Shaping a helical minibinder against UreE

UreE is a urease accessory protein that helps deliver nickel to urease. The target here came from Rhodocyclales, and its sequence may represent one domain of the protein.

Target sequence: MLILNRRSDRPASDSVSLDYDERKRSRLKVTLASGQDAGIFLERGEHLHGGDKLAAEDESAVVEIHAAPEALIEAVATSPLLFARAAYHLGNRHVAVQIVAEPGGGRLRFQADHVLAEMVRGLGCAVSETTAPFEPESGAYSGQHHHAGGPNAPHDPGHGPHRAVPKIHQFRSH

Starting minibinder, 65 residues: NLEDYFTERNRKILKAFFKYLDSMFAGSPDEEKNYREFEKLLKKNGGSKEFYSYMFSLYQRKFSQ

Here is the predicted structure of the unmutated complex.
Amino acid sequence: MLILNRRSDRPASDSVSLDYDERKRSRLKVTLASGQDAGIFLERGEHLHGGDKLAAEDESAVVEIHAAPEALIEAVATSPLLFARAAYHLGNRHVAVQIVAEPGGGRLRFQADHVLAEMVRGLGCAVSETTAPFEPESGAYSGQHHHAGGPNAPHDPGHGPHRAVPKIHQFRSH
Amino acid sequence: NLEDYFTERNRKILKAFFKYLDSMFAGSPDEEKNYREFEKLLKKNGGSKEFYSYMFSLYQRKFSQ
Repeated sequence: MLILNRRSDRPASDSVSLDYDERKRSRLKVTLASGQDAGIFLERGEHLHGGDKLAAEDESAVVEIHAAPEALIEAVATSPLLFARAAYHLGNRHVAVQIVAEPGGGRLRFQADHVLAEMVRGLGCAVSETTAPFEPESGAYSGQHHHAGGPNAPHDPGHGPHRAVPKIHQFRSH
Repeated sequence: NLEDYFTERNRKILKAFFKYLDSMFAGSPDEEKNYREFEKLLKKNGGSKEFYSYMFSLYQRKFSQ
């Protein structure tokens, strides 16, 4: 089984389509577009995004990650205040949200959930279902693992896979 | 040299690595337990880059046959 244990900028020769729940993981078994089985093995706490390229240790294979379409709820807000309120209430519930700002308001996308759909509808959003790639906002401090390609030790200091904590008051200004 | 990687300490680390990866890719309920054992052994010994790369190459060979 091929093991993808580093990031690469080289051209990809294969690909894999993963939904958001799969891309939140840094270590998982996947089936490539070629039909080959592979294991992803990055540092714990790393997230995968569409367009990321991963390689084997010897760079013998380079694989591009695609964001698979998945079932989402889309909430449309027709005023800036409604848009801000909807985003606030979703964020307060720790919901991963893709934010698309538009003149006069915006769109919020999140993984299908009946309770959340009713909540944002009650705020005044127009709610619909859609199938699309899901690339939600990262937390304000989710980037604390921005290591440029150092040695890949599989060390996670015992923290679970959801180590990212939204610490808005701890701003990385410099 | 491969012989430099067959110390008793490195064999323990390698065994724990294989056990962890097998359990992780199988979705075993033992995955987290096996991760902690591997992490403990690797952290205590510091593991060289060369040995780390070797562990992955050996695991890949396990499936090439």

The site lay on the target's strands and nearby loops, where Met1, Ile3, Leu28, Gly39 and Phe41 sat among polar and charged residues such as Asn5, Arg27, Lys29, Glu43 and Glu57. Every structure and outcome below was computed, not measured in a lab. Each candidate was made by mutating the baseline, the best binder so far. The first baseline was the starting design, which could not be placed confidently on the target.

Due to Lys49Ile and Phe56Tyr, both in helix 4, the first candidate's predicted interaction was undermined. Neither it nor the baseline had a reliable pose, so contacts could not explain the decline.

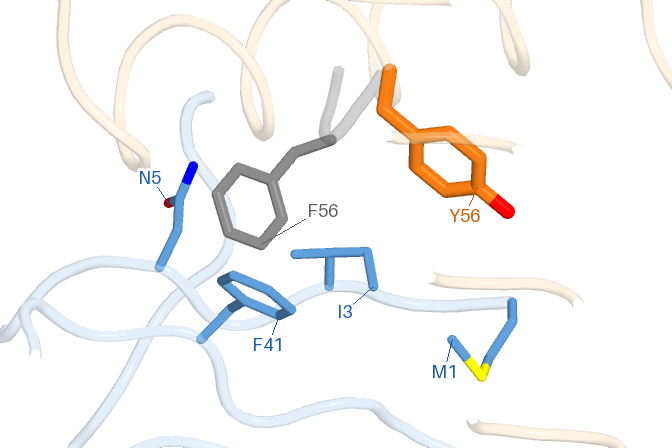
Phe56Tyr with target Met1, Ile3, Asn5 and Phe41, showing the old side chain in gray, the new one in orange and target residues in blue. Here and below, any dashes link polar atoms that lie close in one sampled model; the text goes by what most predictions agree on, which may be fewer bonds.

Binding-wise, the candidate with Tyr52Phe and Tyr59Ile was predicted to be impaired. Both mutations removed hydroxyl groups from helix 4, but the placement remained too uncertain to interpret.

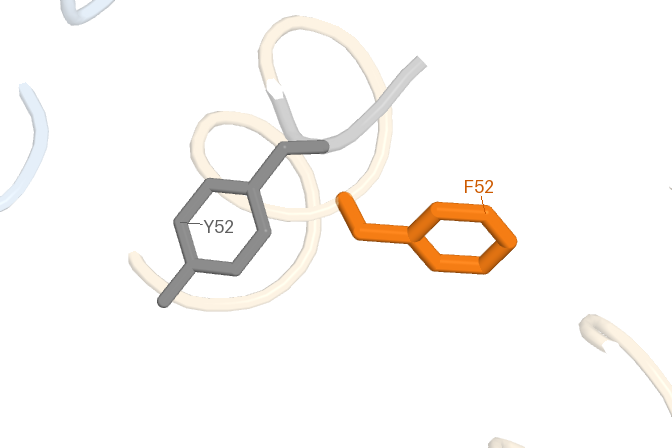
Tyr52Phe, with no target residue near enough to draw.

The Met24Phe and Leu42Tyr candidate behaved as an improved binder in the prediction and became the baseline. A defined pose emerged, with Phe24 in helix 2 nestled against target Arg27, Leu28, Lys29, Gly39 and Phe41. Glycine leaves room for a flat ring, and a neighboring phenylalanine offers an aromatic partner. Tyr42 in helix 3 made no lasting contact, so Phe24 seemed the likelier contributor, though neither was tested alone.

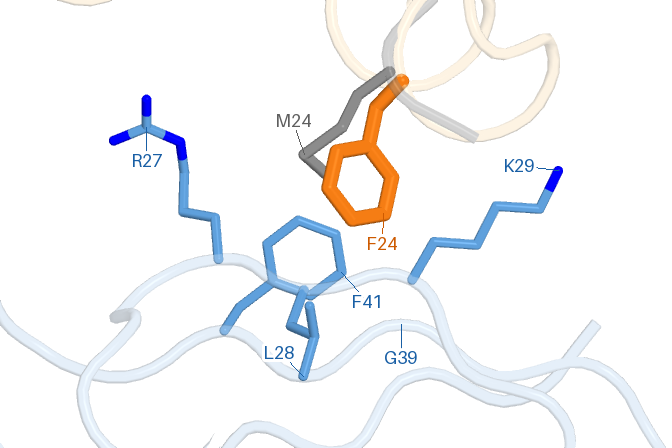
Met24Phe with target Arg27, Leu28, Lys29, Gly39 and Phe41.

The candidate carrying Phe24Trp, Phe56Tyr, Gln60Asp and Phe63Leu was predicted to bind far worse, and its pose became uncertain. In the baseline, helix 4 had rested Phe56 on target Ile3 and Phe41, Gln60 on Ile3, and Phe63 on Met1. Altering all three while enlarging the ring at position 24 may have disturbed too much packing at once.

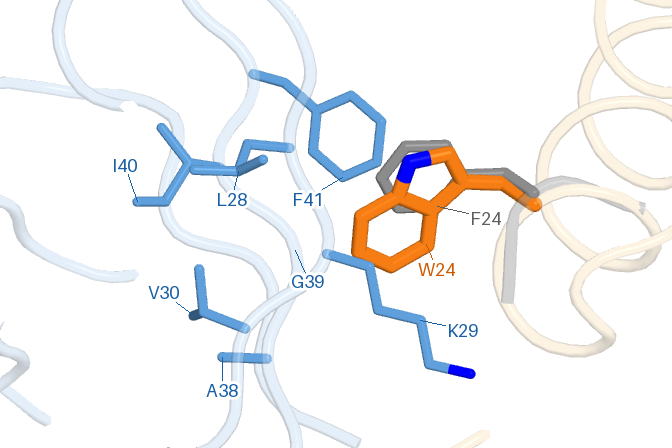
Phe24Trp with target residues including Leu28, Lys29, Gly39 and Phe41.

With Leu21Met and Phe63Leu, predicted binding moved upward, and both were kept. In helix 2, Leu21 had touched only target Phe41, whereas the longer, flexible Met21 also reached Ile3. Leu63 preserved the contact with target Met1 and added Ile3, which binder Phe25 now met too. Fuller burial of this hydrophobic residue plausibly explained the gain.

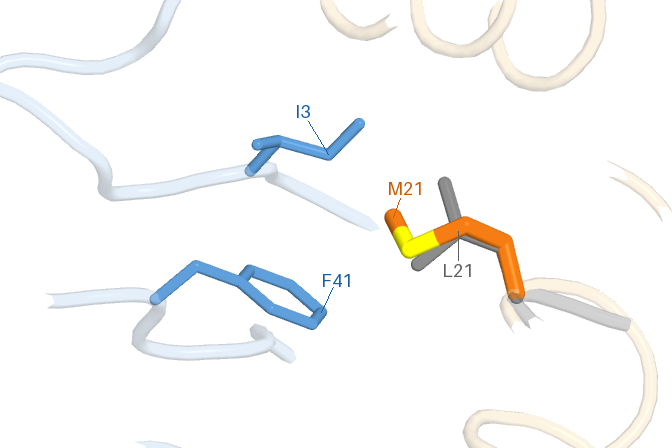
Leu21Met with target Ile3 and Phe41.

Due to Tyr35Asp, Lys40Arg, Tyr52Lys and Phe56Tyr, the modelled interaction was reinforced, giving a new baseline with a shifted pose. Tyr52 had made no steady contact, but Lys52 formed a salt bridge with target Glu43, despite lying near the positive Arg27. Tyr56 stayed on target Ile3 and Phe41 and traded Glu57 for Asn5. In helix 3, Asp35 only grazed target Arg27, where Tyr35 had packed, and position 40 remained out of contact.

Elsewhere, binder Ser53 gained a hydrogen bond to target Glu57, and Gln60 gained one to the backbone of target Met1. Losses included binder Glu32's salt bridge to target Arg27 and Met21's contact with target Ile3. No single mutation could take the credit.

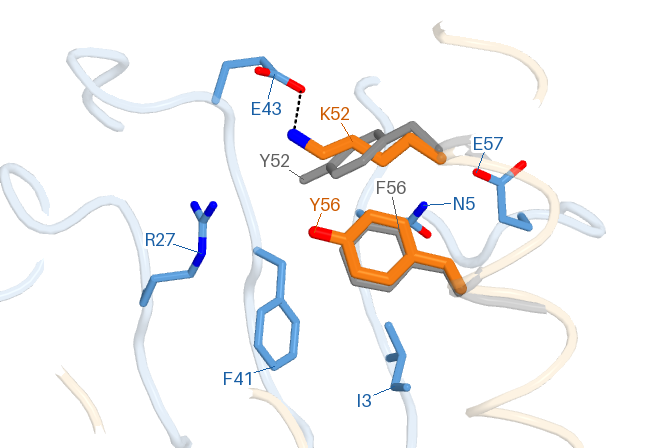
Phe56Tyr and Tyr52Lys with target Ile3, Asn5, Arg27, Phe41, Glu43 and Glu57.

In computed binding, the Phe24Leu and Leu63Ile candidate was severely impaired, with no dependable pose. Phe24 had lain against target Arg27, Leu28, Lys29 and Phe41, and Leu63 against Met1 and Ile3. Both replacements were still hydrophobic, suggesting that shape mattered at one or both positions.

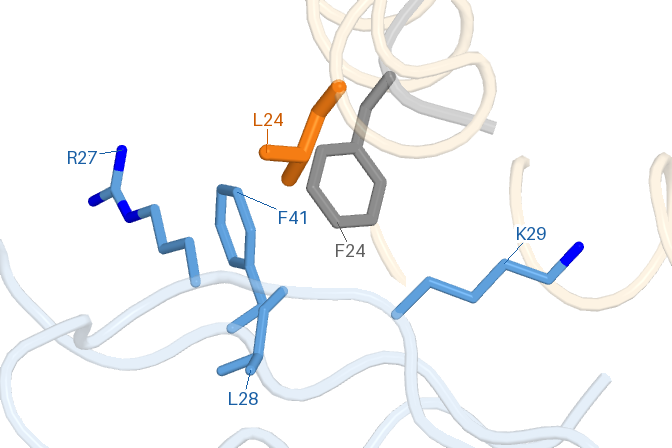
Phe24Leu with target Arg27, Leu28, Lys29 and Phe41.

The Tyr20Phe and Glu31Trp candidate behaved as a better binder in the prediction, and both mutations were carried forward. In helix 2, Phe20 kept its contact with target Phe41 and replaced tyrosine's hydrogen bond to Arg27 with packing. In helix 3, Trp31 also settled against that arginine, whereas Glu31 had lacked a stable partner. Aromatic rings suit arginine's flat, charged end, which may explain the benefit. As the pose shifted, binder Met21 regained target Ile3, and Phe25 stopped packing against target Lys29.

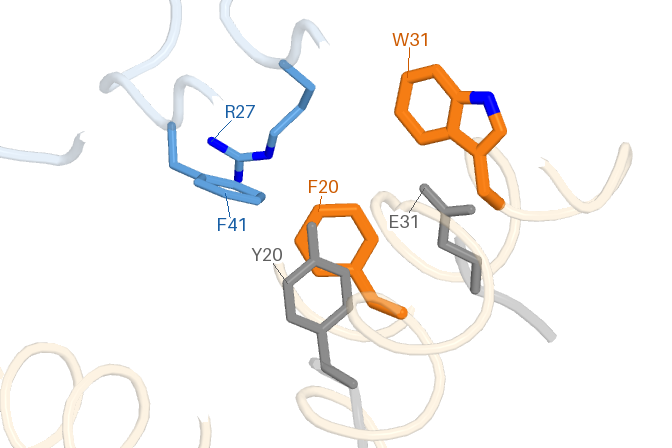
Tyr20Phe and Glu31Trp with target Arg27 and Phe41.

The Tyr59Trp and Leu63Val candidate was expected to bind worse than this new baseline. Trp59 added target Met1 to the Ile3 contact that tyrosine had made, but the shorter Val63 let go of both, and binder Met21 also lost Ile3. The larger ring apparently could not make up for the missing packing.

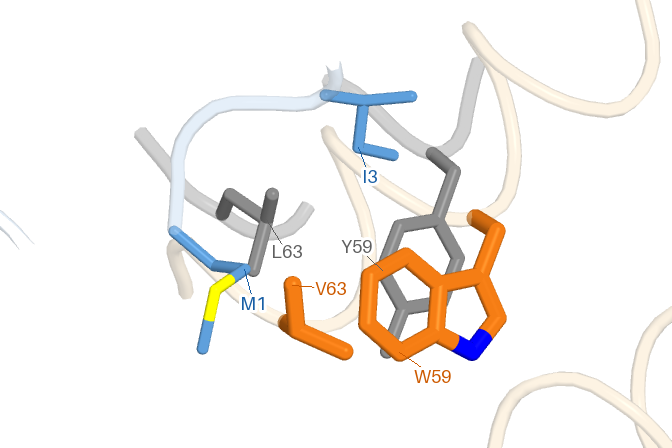
Tyr59Trp and Leu63Val with target Met1 and Ile3.

With Phe20Tyr and Asp35Tyr, two returns to starting residues, predicted binding moved sharply downward. Both tyrosines hydrogen-bonded to target Arg27, but position 20 lost its packing against Arg27 and Phe41, and position 35 kept its packing while losing a salt bridge to Arg27. Binder Glu39 also switched its salt bridge from target Arg27 to Arg44. Neutral hydrogen bonds seemed a poor exchange for that mix of ring packing and charge pairing.

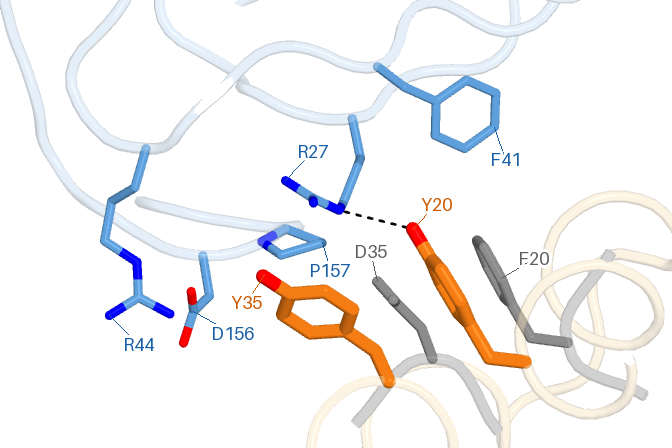
Asp35Tyr and Phe20Tyr with target residues including Arg27, Phe41 and Arg44.

Due to Phe24Leu, Lys43Glu, Gln60Glu and Leu63Phe, the computed interaction was badly undermined, and the binder could no longer be placed reliably. Binder Lys43 had had no regular partner, but Gln60 had touched target Ile3 and Asp58, so a glutamate there might have been repelled by the aspartate. Removing the Phe24 ring and changing Leu63's fit against target Met1 and Ile3 were other possible causes.

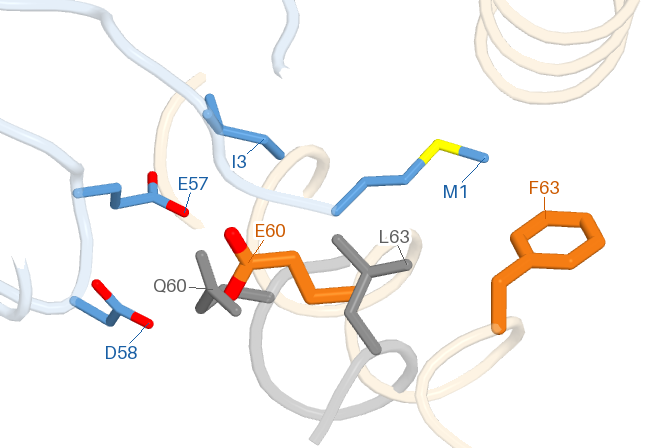
Gln60Glu and Leu63Phe with target Met1, Ile3, Glu57 and Asp58.

Binding-wise, the candidate with Phe24Leu, Tyr56Ala, Tyr59Phe and Leu63Val was predicted to be greatly impaired, and it had no trustworthy pose. Tyr56 had spanned target Ile3, Asn5, Phe41 and Glu57, while Phe24 had shared Phe41, and Tyr59 and Leu63 had shared Ile3. Shrinking all four probably stripped away too much contact surface.

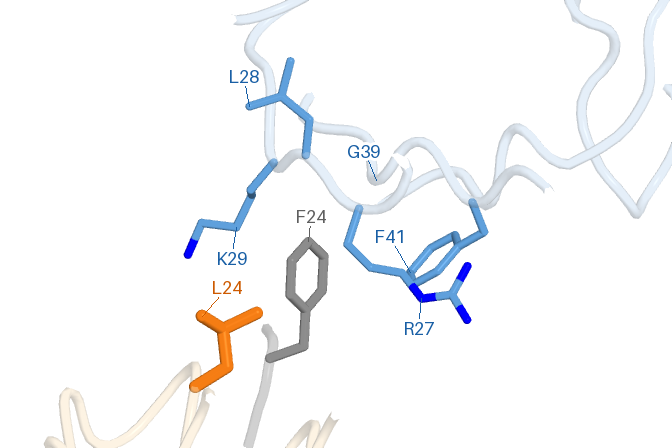
Phe24Leu with target Arg27, Leu28, Lys29, Gly39 and Phe41.

The Phe24Trp, Phe25Tyr, Lys49Gln and Tyr56Phe candidate behaved as a compromised binder in the prediction, though it held a pose. Trp24 gave up target Arg27 and Leu28 for Met1 and Gly39. Beside it, Tyr25 kept target Met1 and a backbone hydrogen bond to Lys29, but lost Gly39 and Phe41. Phe56 lost target Glu57, and the previously unengaged position 49 merely brushed Glu43. Binder Met21 and Tyr59 both left target Ile3, so tryptophan seemed to fit, but within a poorer overall arrangement.

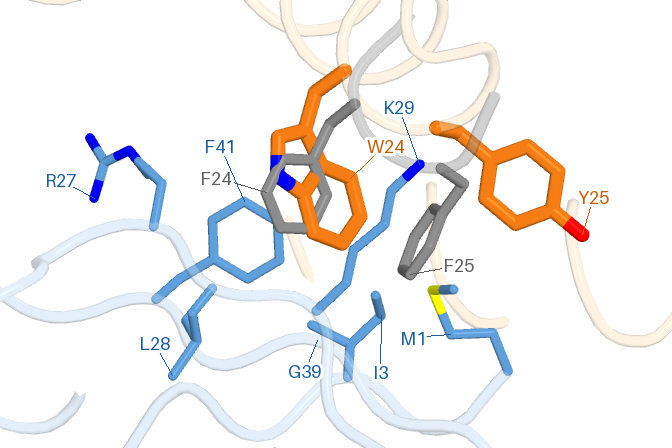
Phe24Trp and Phe25Tyr with target residues including Met1, Arg27, Lys29, Gly39 and Phe41.

The Ser53Gly and Tyr59Trp candidate was predicted to bind much worse. Position 53 still skimmed target Glu57 and position 59 still lay on Ile3, so their own contacts did not explain the drop. However, binder Met21 and Leu63 both lost target Ile3, even as binder Ser57 gained a hydrogen bond to target Glu57. Glycine may have loosened helix 4, or tryptophan may have crowded its neighbors.

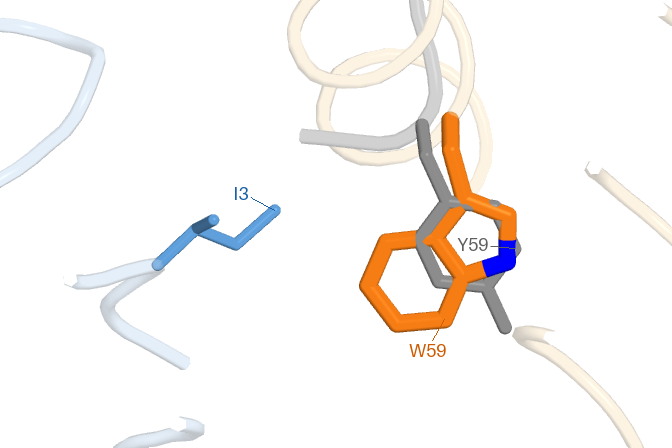
Tyr59Trp with target Ile3.

With Phe24Lys, Phe25Tyr, Asp35Tyr and Tyr56Phe, modelled binding fell steeply, leaving no credible pose. Lysine put a charge where Phe24 had met target Leu28 and Phe41, and Tyr35 removed an acidic partner of target Arg27. Either could have been costly, as could altering the two other rings that had touched target Phe41.

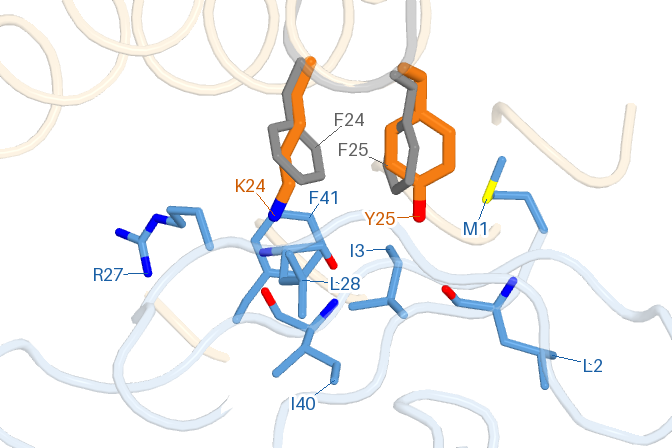
Phe25Tyr and Phe24Lys with target residues including Met1, Ile3, Arg27, Leu28 and Phe41.

Due to Met21Trp and Phe25Ser, the predicted interaction was heavily undermined, and the placement became uncertain. Met21 had fitted against target Ile3 and Phe41, where tryptophan may have been too bulky. Phe25 had covered target Met1, Gly39 and Phe41, a surface that a small polar serine was unlikely to bury.

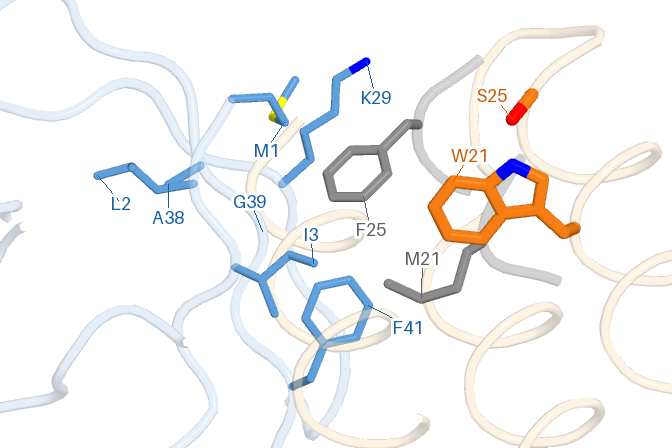
Phe25Ser and Met21Trp with target residues including Met1, Ile3, Lys29, Gly39 and Phe41.

The best design overall was the candidate that added Tyr20Phe and Glu31Trp, on top of Leu21Met, Met24Phe, Tyr35Asp, Lys40Arg, Leu42Tyr, Tyr52Lys, Phe56Tyr and Phe63Leu. It had a confidently modelled interface and was predicted to bind far better than the start.

Final sequence: NLEDYFTERNRKILKAFFKFMDSFFAGSPDWEKNDREFERLYKKNGGSKEFKSYMYSLYQRKLSQ

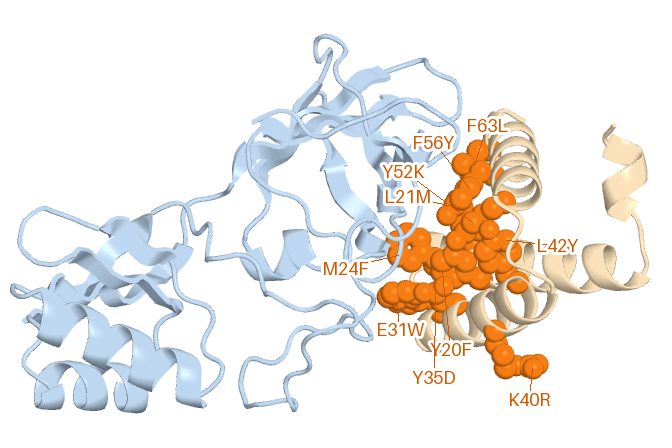
The final complex, with the target in pale blue, the binder in pale orange and side chains that differ from the start as orange spheres.

The predictions favored a binder that covered target Met1, Ile3 and Phe41 with closely fitting, largely hydrophobic side chains. Helix 2 supplied phenylalanines at 20, 24 and 25 and a flexible methionine at 21. Helix 4 supplied tyrosines at 56 and 59, a neutral glutamine at 60 and leucine at 63. They also favored surrounding target Arg27 with rings (binder Phe20, Phe24 and Trp31) and acids (binder Asp35 and Glu39), and pairing target Glu43 with a lysine at 52.

Because mutations always came in groups, the warnings for individual binder positions remained inferences. The predictions disfavored every candidate that replaced Phe24 or Phe25, as well as those with tryptophan at 21 or 59, glycine at 53, an acid at 60, valine or isoleucine at 63, or tyrosine in place of Asp35. Above all, they argued against giving up packing on target Ile3 and Phe41 or salt bridges from Asp35 and Glu39 to target Arg27, even in return for new hydrogen bonds.